Designing a minibinder against a DUF2267 protein

The target is a DUF2267 domain-containing protein, or possibly one domain of it. The binding site spans several helices and neighboring loops, where charged side chains flank a patch of aromatic and proline rings.

Target sequence: MDDNQFIDLVATRAGTSAEQATALTRATLTTLAERIDGGEARDLADQLPEALRPYAFGPGETAERFGLDVFVERVSGRAEVDVDQARDGVTAVLDVLREALAADAYEQVVAQLPGEFGEVADQSAPYVERTR

The starting design is an 84-residue minibinder that meets this site mainly with its strands.

Starting sequence: MILTVEELREIMKKKGIKLNISRESKSKERLEKIKKILEEYLKENPLKAKEIDAFFFELEDYNYYRFIITTEDGKHEVLEFIER

Structure prediction before any mutation:
């Protein structure tokens, strides 16, 4: 999968323009690289299209531990979109990564993510009720 | 002097460069640092930069700035700056 195909899939799945999908992809990759260990971030970058590789960079050796809400907020700020668009973008990018990466590489990435990432679904809205 | 994101973007836009700045980089101190770094870089590197993505990372022992510079020919350069 090349850069253009990656971005086109993200745009379609997030319901955005190609320009906004590019921003969402870049922001999501950078935020993902912060959330996983440096070794996994480099392995991820090696499998990305060339134009996207510089964005999969985490400066620390050890993953910064944060949940989905902080993840989405960082993407929102970096891509300069609202939180709902950021959530849709994060979901779309992860879906495209699942298709673009070898299955074992994708599994290594998601193994470091909280379980809530595997279900970026209806339950991502702020809670006003007790759940579990 | 109070530098804003809009003022820094305008400065870069006059040079033909789209600047993307993360929310973490929007404090006055960080914006002044970014401006200084980019002005020095552009003086020394007469590249045809089209777009710059500016990132800030607060680490335990130091601050880390990362700039991904996209040139008009589609190539990427990475500029890094470490501050204690």
């Amino acid at each position: 999968m090349d850069d253009n195909q990656f971005i086109d899939l993200v745009a379609t799945r997030a319901g955005t323009s190609a320009e906004q999908a590019t921003a969402l992809t870049r922001a999501t990759l950078t935020t993902l690289a912060e959330r996983i260990d440096g070794g996994e971030a480099r392995d991820l970058a090696d499998q990305l299209p060339e134009a996207l590789r510089p964005y999969a960079f985490g400066p620390g050796e050890t993953a910064e531990r944060f949940g989905l809400d902080v993840f989405v907020e960082r993407v929102s700020g970096r891509a300069e979109v609202d939180v709902d668009q950021a959530r849709d973008g994060v979901t779309a990018v992860l879906d495209v990564l699942r298709e673009a990466l070898a299955a074992d590489a994708y599994e290594q990435v998601v193994a470091q993510l909280p379980g809530e990432f595997g279900e970026v679904a209806d339950q991502s809205a702020p809670y006003v009720e007790r759940t579990r | 002097m109070i530098l804003t994101v809009e003022e820094l973007r305008e400065i870069m836009k006059k040079k033909g460069i789209k600047l993307n700045i993360s929310r973490e980089s929007k404090s006055k101190e960080r914006l002044e640092k970014i401006k200084k770094i980019l002005e020095e870089y552009l003086k020394e590197n007469p590249l045809k930069a089209k777009e710059i993505d500016a990132f800030f990372f607060e680490l335990e022992d130091y601050n880390y700035y990362r700039f991904i510079i996209t040139t008009e020919d589609g190539k990427h350069e990475v500029l890094e700056f470490i501050e204690r």

Every structure and every effect on binding described here comes from computation, not from measurement. Each mutant is built on and compared with the parent, meaning the best design so far. Mutations are always in the binder.

1. What happens when K18Y, Y64F and E80F are made together? Binder K18, on strand 1, forms a salt bridge with target E19. Binder Y64, on strand 3, rests against target F57 and P59, and binder E80, on strand 4, grazes target F57. Prediction: The calculation strongly disfavors this mutant and finds no reliable bound arrangement. Losing the lysine's charge may contribute, but the three effects cannot be separated.

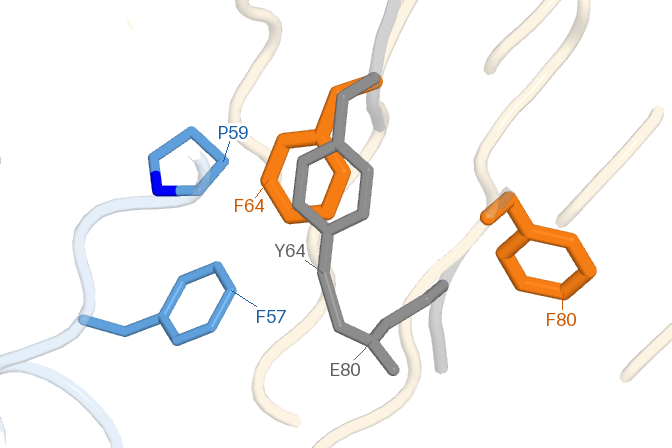
Y64F and E80F overlaid on the parent's pose, with old side chains gray, new ones orange, and target F57 and P59 blue. Throughout, dashed lines are the polar contacts of just the one model drawn; the text follows the consensus of the predictions, so the two can differ.

2. Binder E24, in a loop, forms a salt bridge with target R78. What does reversing its charge with E24K do? Prediction: It is expected to hurt. The binder's placement becomes uncertain, plausibly because an attraction to the arginine has turned into a repulsion.

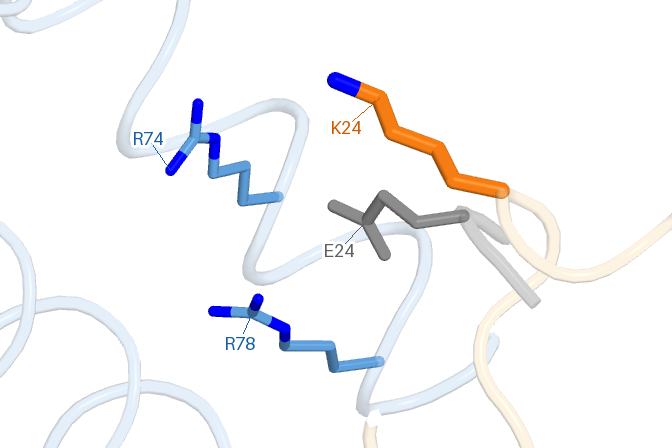
E24K overlaid on the parent's pose, near target R74 and R78.

3. How does the pair R23H and R66M fare? Binder loop residue R23 lies against target G77, while binder R66, on strand 3, hydrogen bonds to the backbone of target P54 and leans on target F57. Prediction: This mutant is predicted to bind worse, with no dependable pose. Methionine cannot donate arginine's hydrogen bond and histidine has less reach, so either could be responsible.

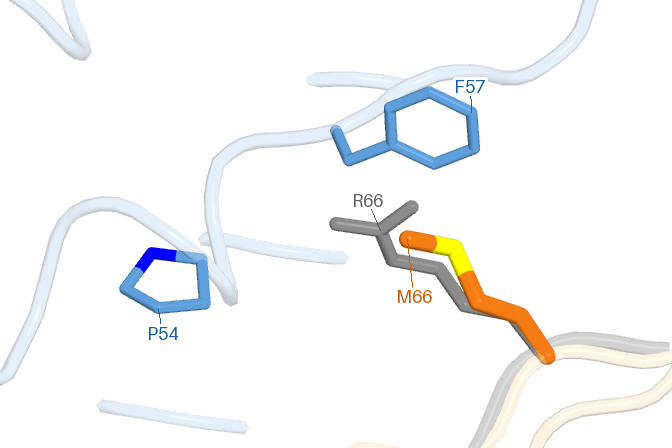
R66M overlaid on the parent's pose, beside target P54 and F57.

4. Binder E51, on strand 2, pairs with the charge of target R26, and binder R66 contacts target P54 and F57. What follows from E51W with R66K? Prediction: The pair is disfavored by the calculation, and the bound geometry is unresolved. Tryptophan cannot form the salt bridge, a likely cost, though the lysine may share the blame.

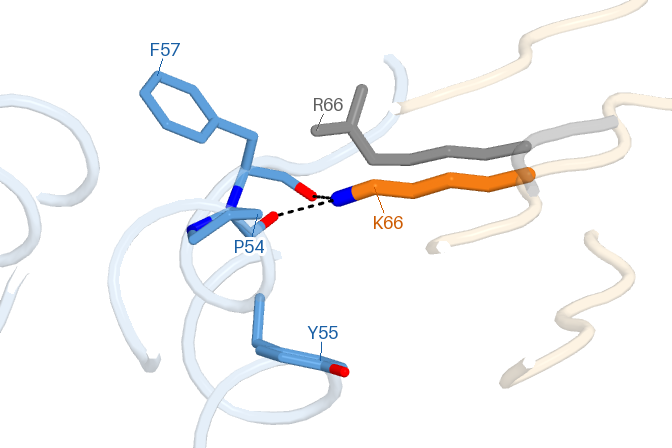
R66K with target P54, Y55 and F57.

5. What about D53P, Y64I and R66K? Binder D53, on strand 2, makes a salt bridge to target R26 and both hydrogen bonds to and presses against target Y55. Binder Y64 and R66 together cover target P54, F57 and P59. Prediction: These mutations are predicted to weaken binding greatly, and no trustworthy pose emerges. Proline is a reasonable suspect, since it removes the acid and tends to disrupt strands, but it is not tested alone.

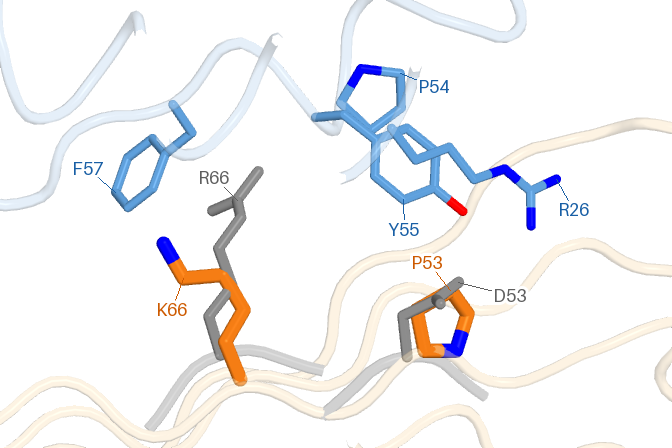
R66K and D53P overlaid on the parent's pose, with target R26, P54, Y55 and F57.

6. Binder S27 sits in a loop and has no lasting contact with the target. Does S27N matter? Prediction: Binding is expected to stay about the same, and the parent is kept. Asparagine makes no lasting contact either, which probably explains the indifference.

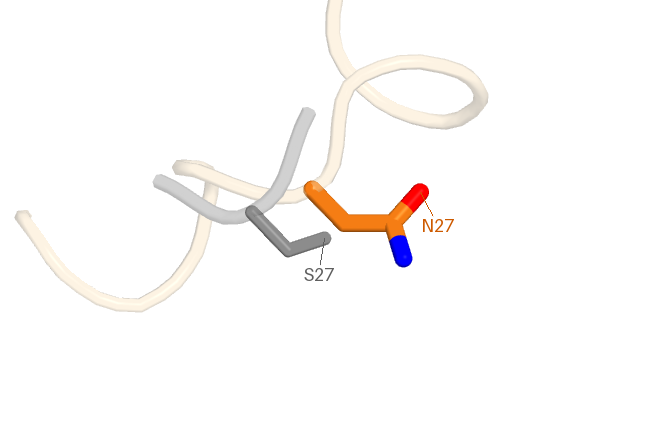
S27N, with no target residue close enough to be drawn.

7. What does R23S do to the binder loop where arginine lies against target G77? Prediction: The mutation is predicted to weaken binding, leaving the pose in doubt. Glycine exposes the target's backbone, and a long arginine can probably reach across that surface where serine cannot.

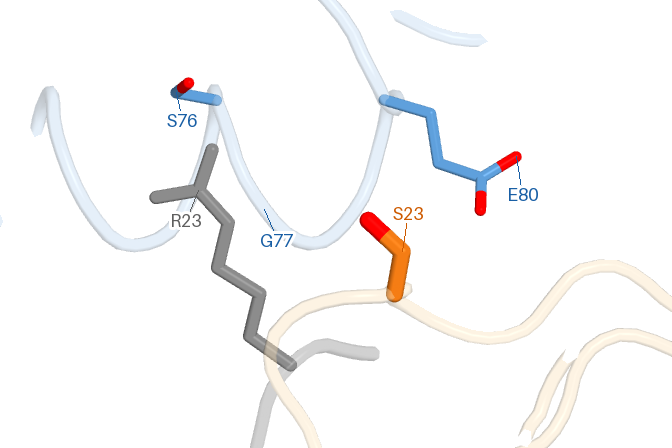
R23S overlaid on the parent's pose, near target S76, G77 and E80.

8. On strand 2, binder D53 engages target R26 and Y55, and binder F55 sits against target T30 and Y55. What if both become leucine, as D53L and F55L? Prediction: The mutant is predicted to bind much worse and cannot be placed with confidence. Leucine offers neither a charge nor a flat ring, so polar pairing and packing may both suffer.

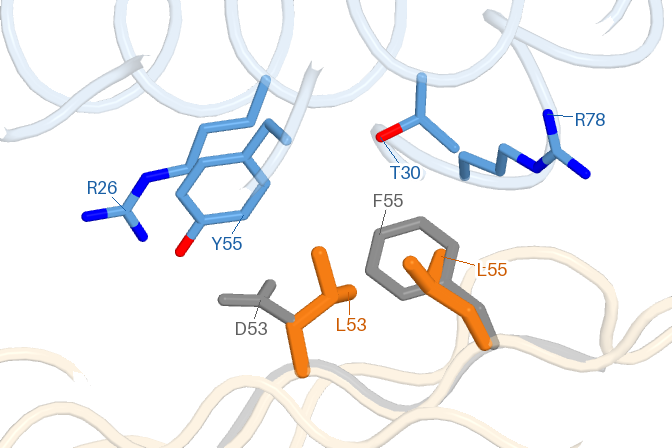
D53L and F55L overlaid on the parent's pose, with target R26, T30, Y55 and R78.

9. And leucine on strand 3, as Y64L, where the binder's tyrosine touches target F57 and P59? Prediction: The calculation favors it, and this mutant becomes the parent. L64 keeps only the contact with target P59. Nearby, binder R66 trades its hydrogen bond to the backbone of target P54 for bonds to the backbone of target F57 and G58. The smaller side chain may give the arginine room to settle against this loop.

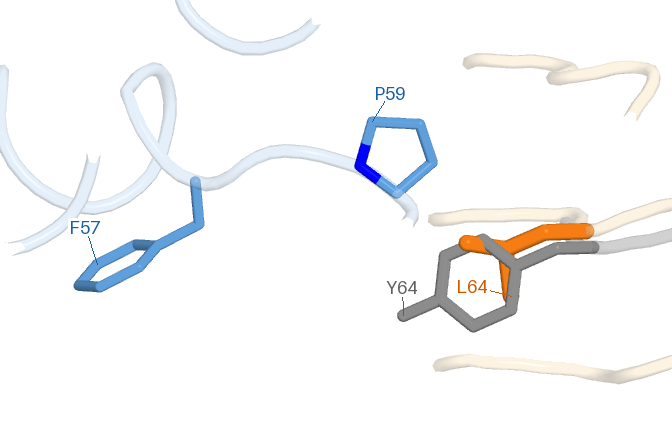
Y64L beside target F57 and P59.

10. Binder R9, on helix 1, forms a salt bridge with target E80, and binder loop residue S22 touches target R78. What comes of R9K with S22A? Prediction: The pair is expected to help, and both mutations pass into the parent. K9 keeps the salt bridge and A22 still touches target R78, so the contacts do not explain the gain or show which mutation supplies it.

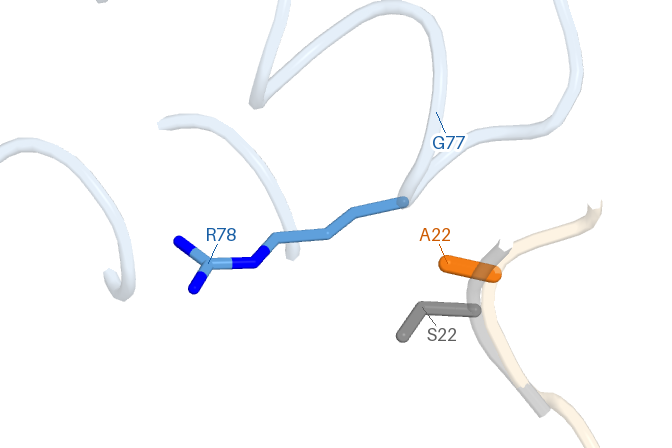
S22A near target G77 and R78.

11. How do two threonines, K9T and D53T, compare with the parent? Binder K9 pairs with target E80, and binder D53 with target R26 and Y55. Prediction: They are predicted to weaken binding. T9 loses steady contact, and T53 still lies against target Y55 but has neither the hydrogen bond nor the salt bridge. These lost polar links are the likely cost, in unknown shares.

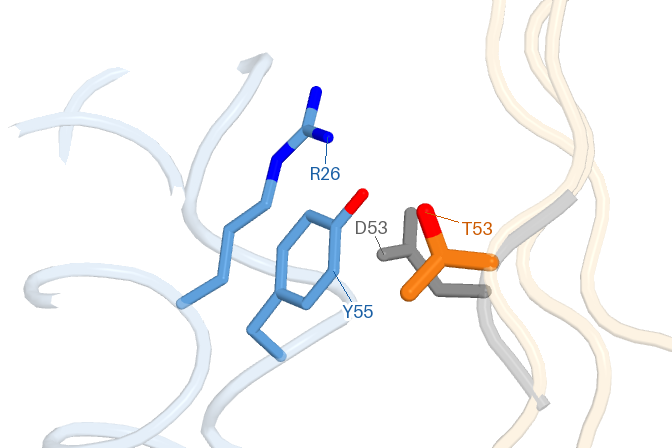
D53T with target R26 and Y55.

12. Binder R66 now hydrogen bonds to the backbone of target F57 and G58. What does R66K do alone? Prediction: It is disfavored by the calculation. K66 bonds to the backbone of target P54 and F57 instead, and binder K26 gains a salt bridge to target E80. Since the charge is unchanged, arginine's broad, flat group of hydrogen bond donors probably fits this loop better.

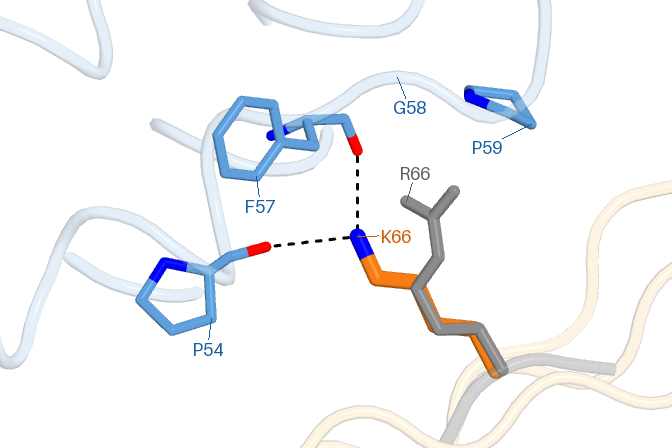
R66K beside target P54, F57, G58 and P59.

13. What is the effect of K9H, K18H and F57K? The binder's two lysines pair with target E80 and E19, respectively, and binder F57, on strand 2, nestles against target T30, E34 and P59. Prediction: The combination is expected to hurt badly, and it yields no convincing pose. Histidine is mostly neutral, so both salt bridges may fade just as the aromatic packing is removed.

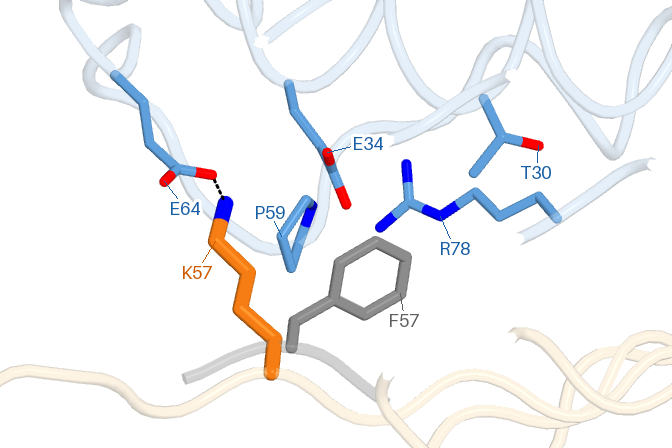
F57K among target T30, E34, P59, E64 and R78.

14. Binder A22 touches target R78, and binder L64 touches target P59. Where do A22S and L64A lead? Prediction: This mutant is predicted to bind far worse. S22 keeps its contact and binder K26 picks up a salt bridge to target E80, but A64 no longer holds against the target. Alanine is probably too short there, although undoing S22A may also contribute.

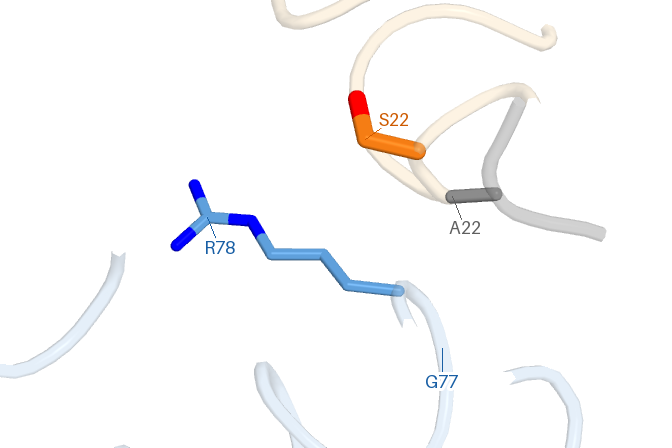
A22S near target G77 and R78.

15. What does one extra methylene do in D53E, where the binder's aspartate meets target R26 and Y55? Prediction: The calculation strongly disfavors it, and the binder's position becomes uncertain. The charge is preserved, so the likely problem is geometry: a longer side chain may not fit its acid between these two partners.

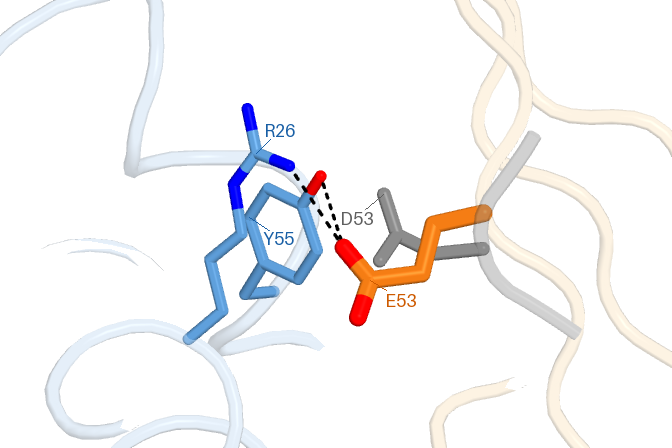
D53E with target R26 and Y55.

16. Binder A22 lies against target R78. What if A22G removes its methyl group? Prediction: Binding is predicted to be essentially unchanged, and the parent keeps alanine. G22 only brushes target G77, R78 and E80, suggesting that the methyl contact contributes little.

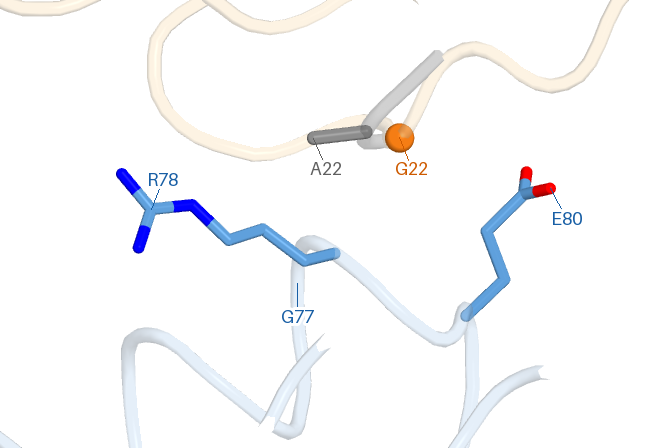
A22G near target G77, R78 and E80.

17. How do F55K, R66F and I68E fare together? Binder F55 contacts target T30, Y55 and R78, and binder R66 bonds to the backbone of target F57 and G58. Binder I68, on strand 3, covers target P54 and Y55. Prediction: They are predicted to weaken binding severely, with no reliable pose. Likely causes are the charges placed in nonpolar contacts and the loss of arginine's hydrogen bond donors.

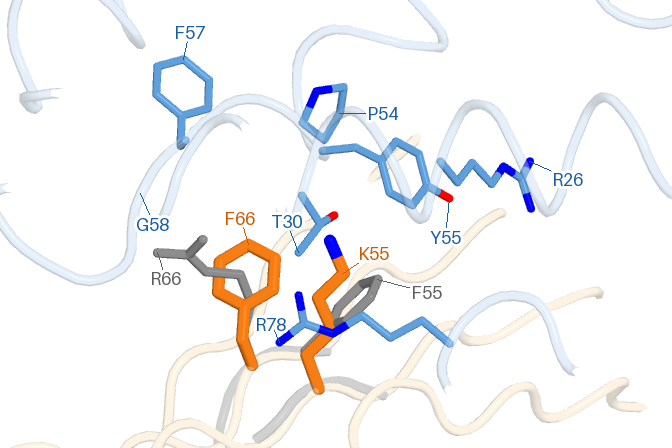
F55K and R66F overlaid on the parent's pose, with target residues including T30, Y55, F57 and G58.

18. Binder F55 touches target T30, Y55 and R78, binder F57 touches target T30, E34 and P59, and binder loop residue L59 also meets that proline. What results from F55Y, F57H and L59K? Prediction: The set is expected to hurt. Binder Y55 loses target R78, H57 gains a hydrogen bond to target E34 but loses target T30, and K59 only skims the surface around target P59. Binder R66 also returns to its starting contacts. The new hydrogen bond apparently fails to repay the looser packing.

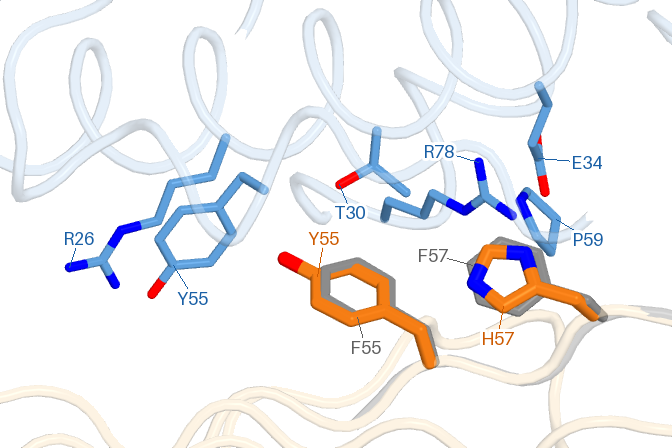
F57H and F55Y with target R26, T30, E34, Y55, P59 and R78.

19. What about three loop mutations, S25L, K26Y and L59Q? Binder S25 and K26 have no steady partner on the target, while binder L59 rests on target P59. Prediction: They are predicted to strengthen binding greatly, and this mutant becomes the parent. Y26 hydrogen bonds to target E80, as does the backbone of binder I21. Q59 still rests on target P59, and L25 makes no lasting contact. Firmer anchoring around target E80 is a plausible reason, though none of the mutations is tested alone.

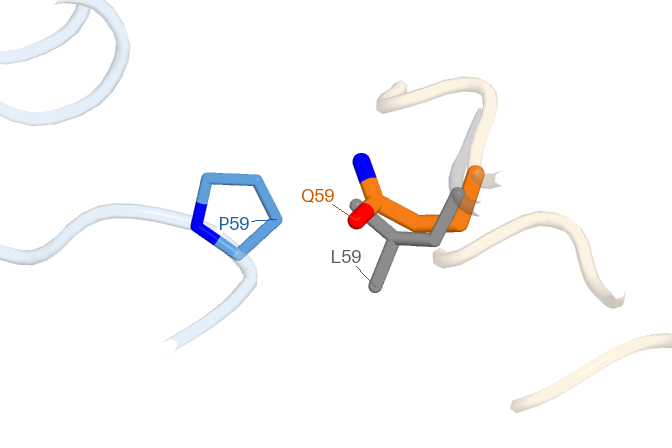
L59Q beside target P59.

The best design overall is mutant 19, which carries R9K, S22A, S25L, K26Y, L59Q and Y64L. It is predicted to bind far better than the starting design, and its interface is modelled with confidence.

Final sequence: MILTVEELKEIMKKKGIKLNIARELYSKERLEKIKKILEEYLKENPLKAKEIDAFFFEQEDYNLYRFIITTEDGKHEVLEFIER

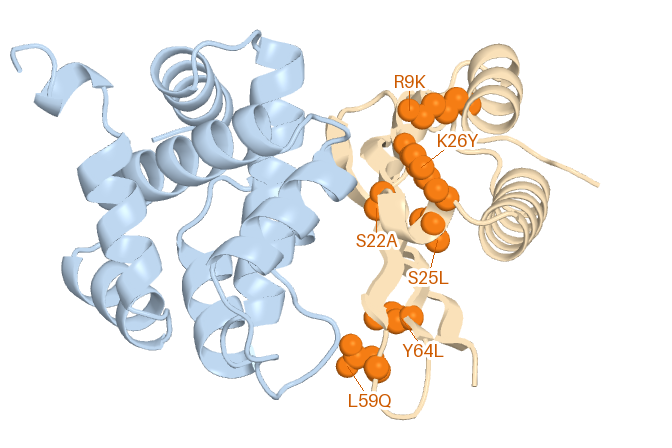
The whole final complex, with the target pale blue, the binder pale orange, and side chains that differ from the start as orange spheres.

What, then, does this target want from a binder? At the center, the predictions favor nonpolar packing, with binder F55, F57 and I68 covering target T30, P54, Y55 and P59. Every mutant that makes these positions more polar is disfavored, although each carries several mutations. Binder position 64 does best with a medium-sized leucine, beside an arginine at 66 that bonds to the target's loop backbone. Another arginine, binder R23, reaches the backbone around target S76, G77 and V81 in the final model.

Around that center, the predictions favor complementary charges: binder E51 and D53 for target R26, binder E24 for target R78, binder K18 for target E19, and binder K9 for target E80. In the best design, that glutamate also accepts hydrogen bonds from binder Y26 and the I21 backbone. There is some freedom at binder position 22 for alanine or glycine, and at 27 for serine or asparagine.

The predictions argue against reversing the charge at binder position 24, shortening the side chain at 23 and, probably, trimming 64 to alanine. They also caution against treating like charges as interchangeable, since D53E and R66K each preserve charge and are each expected to hurt.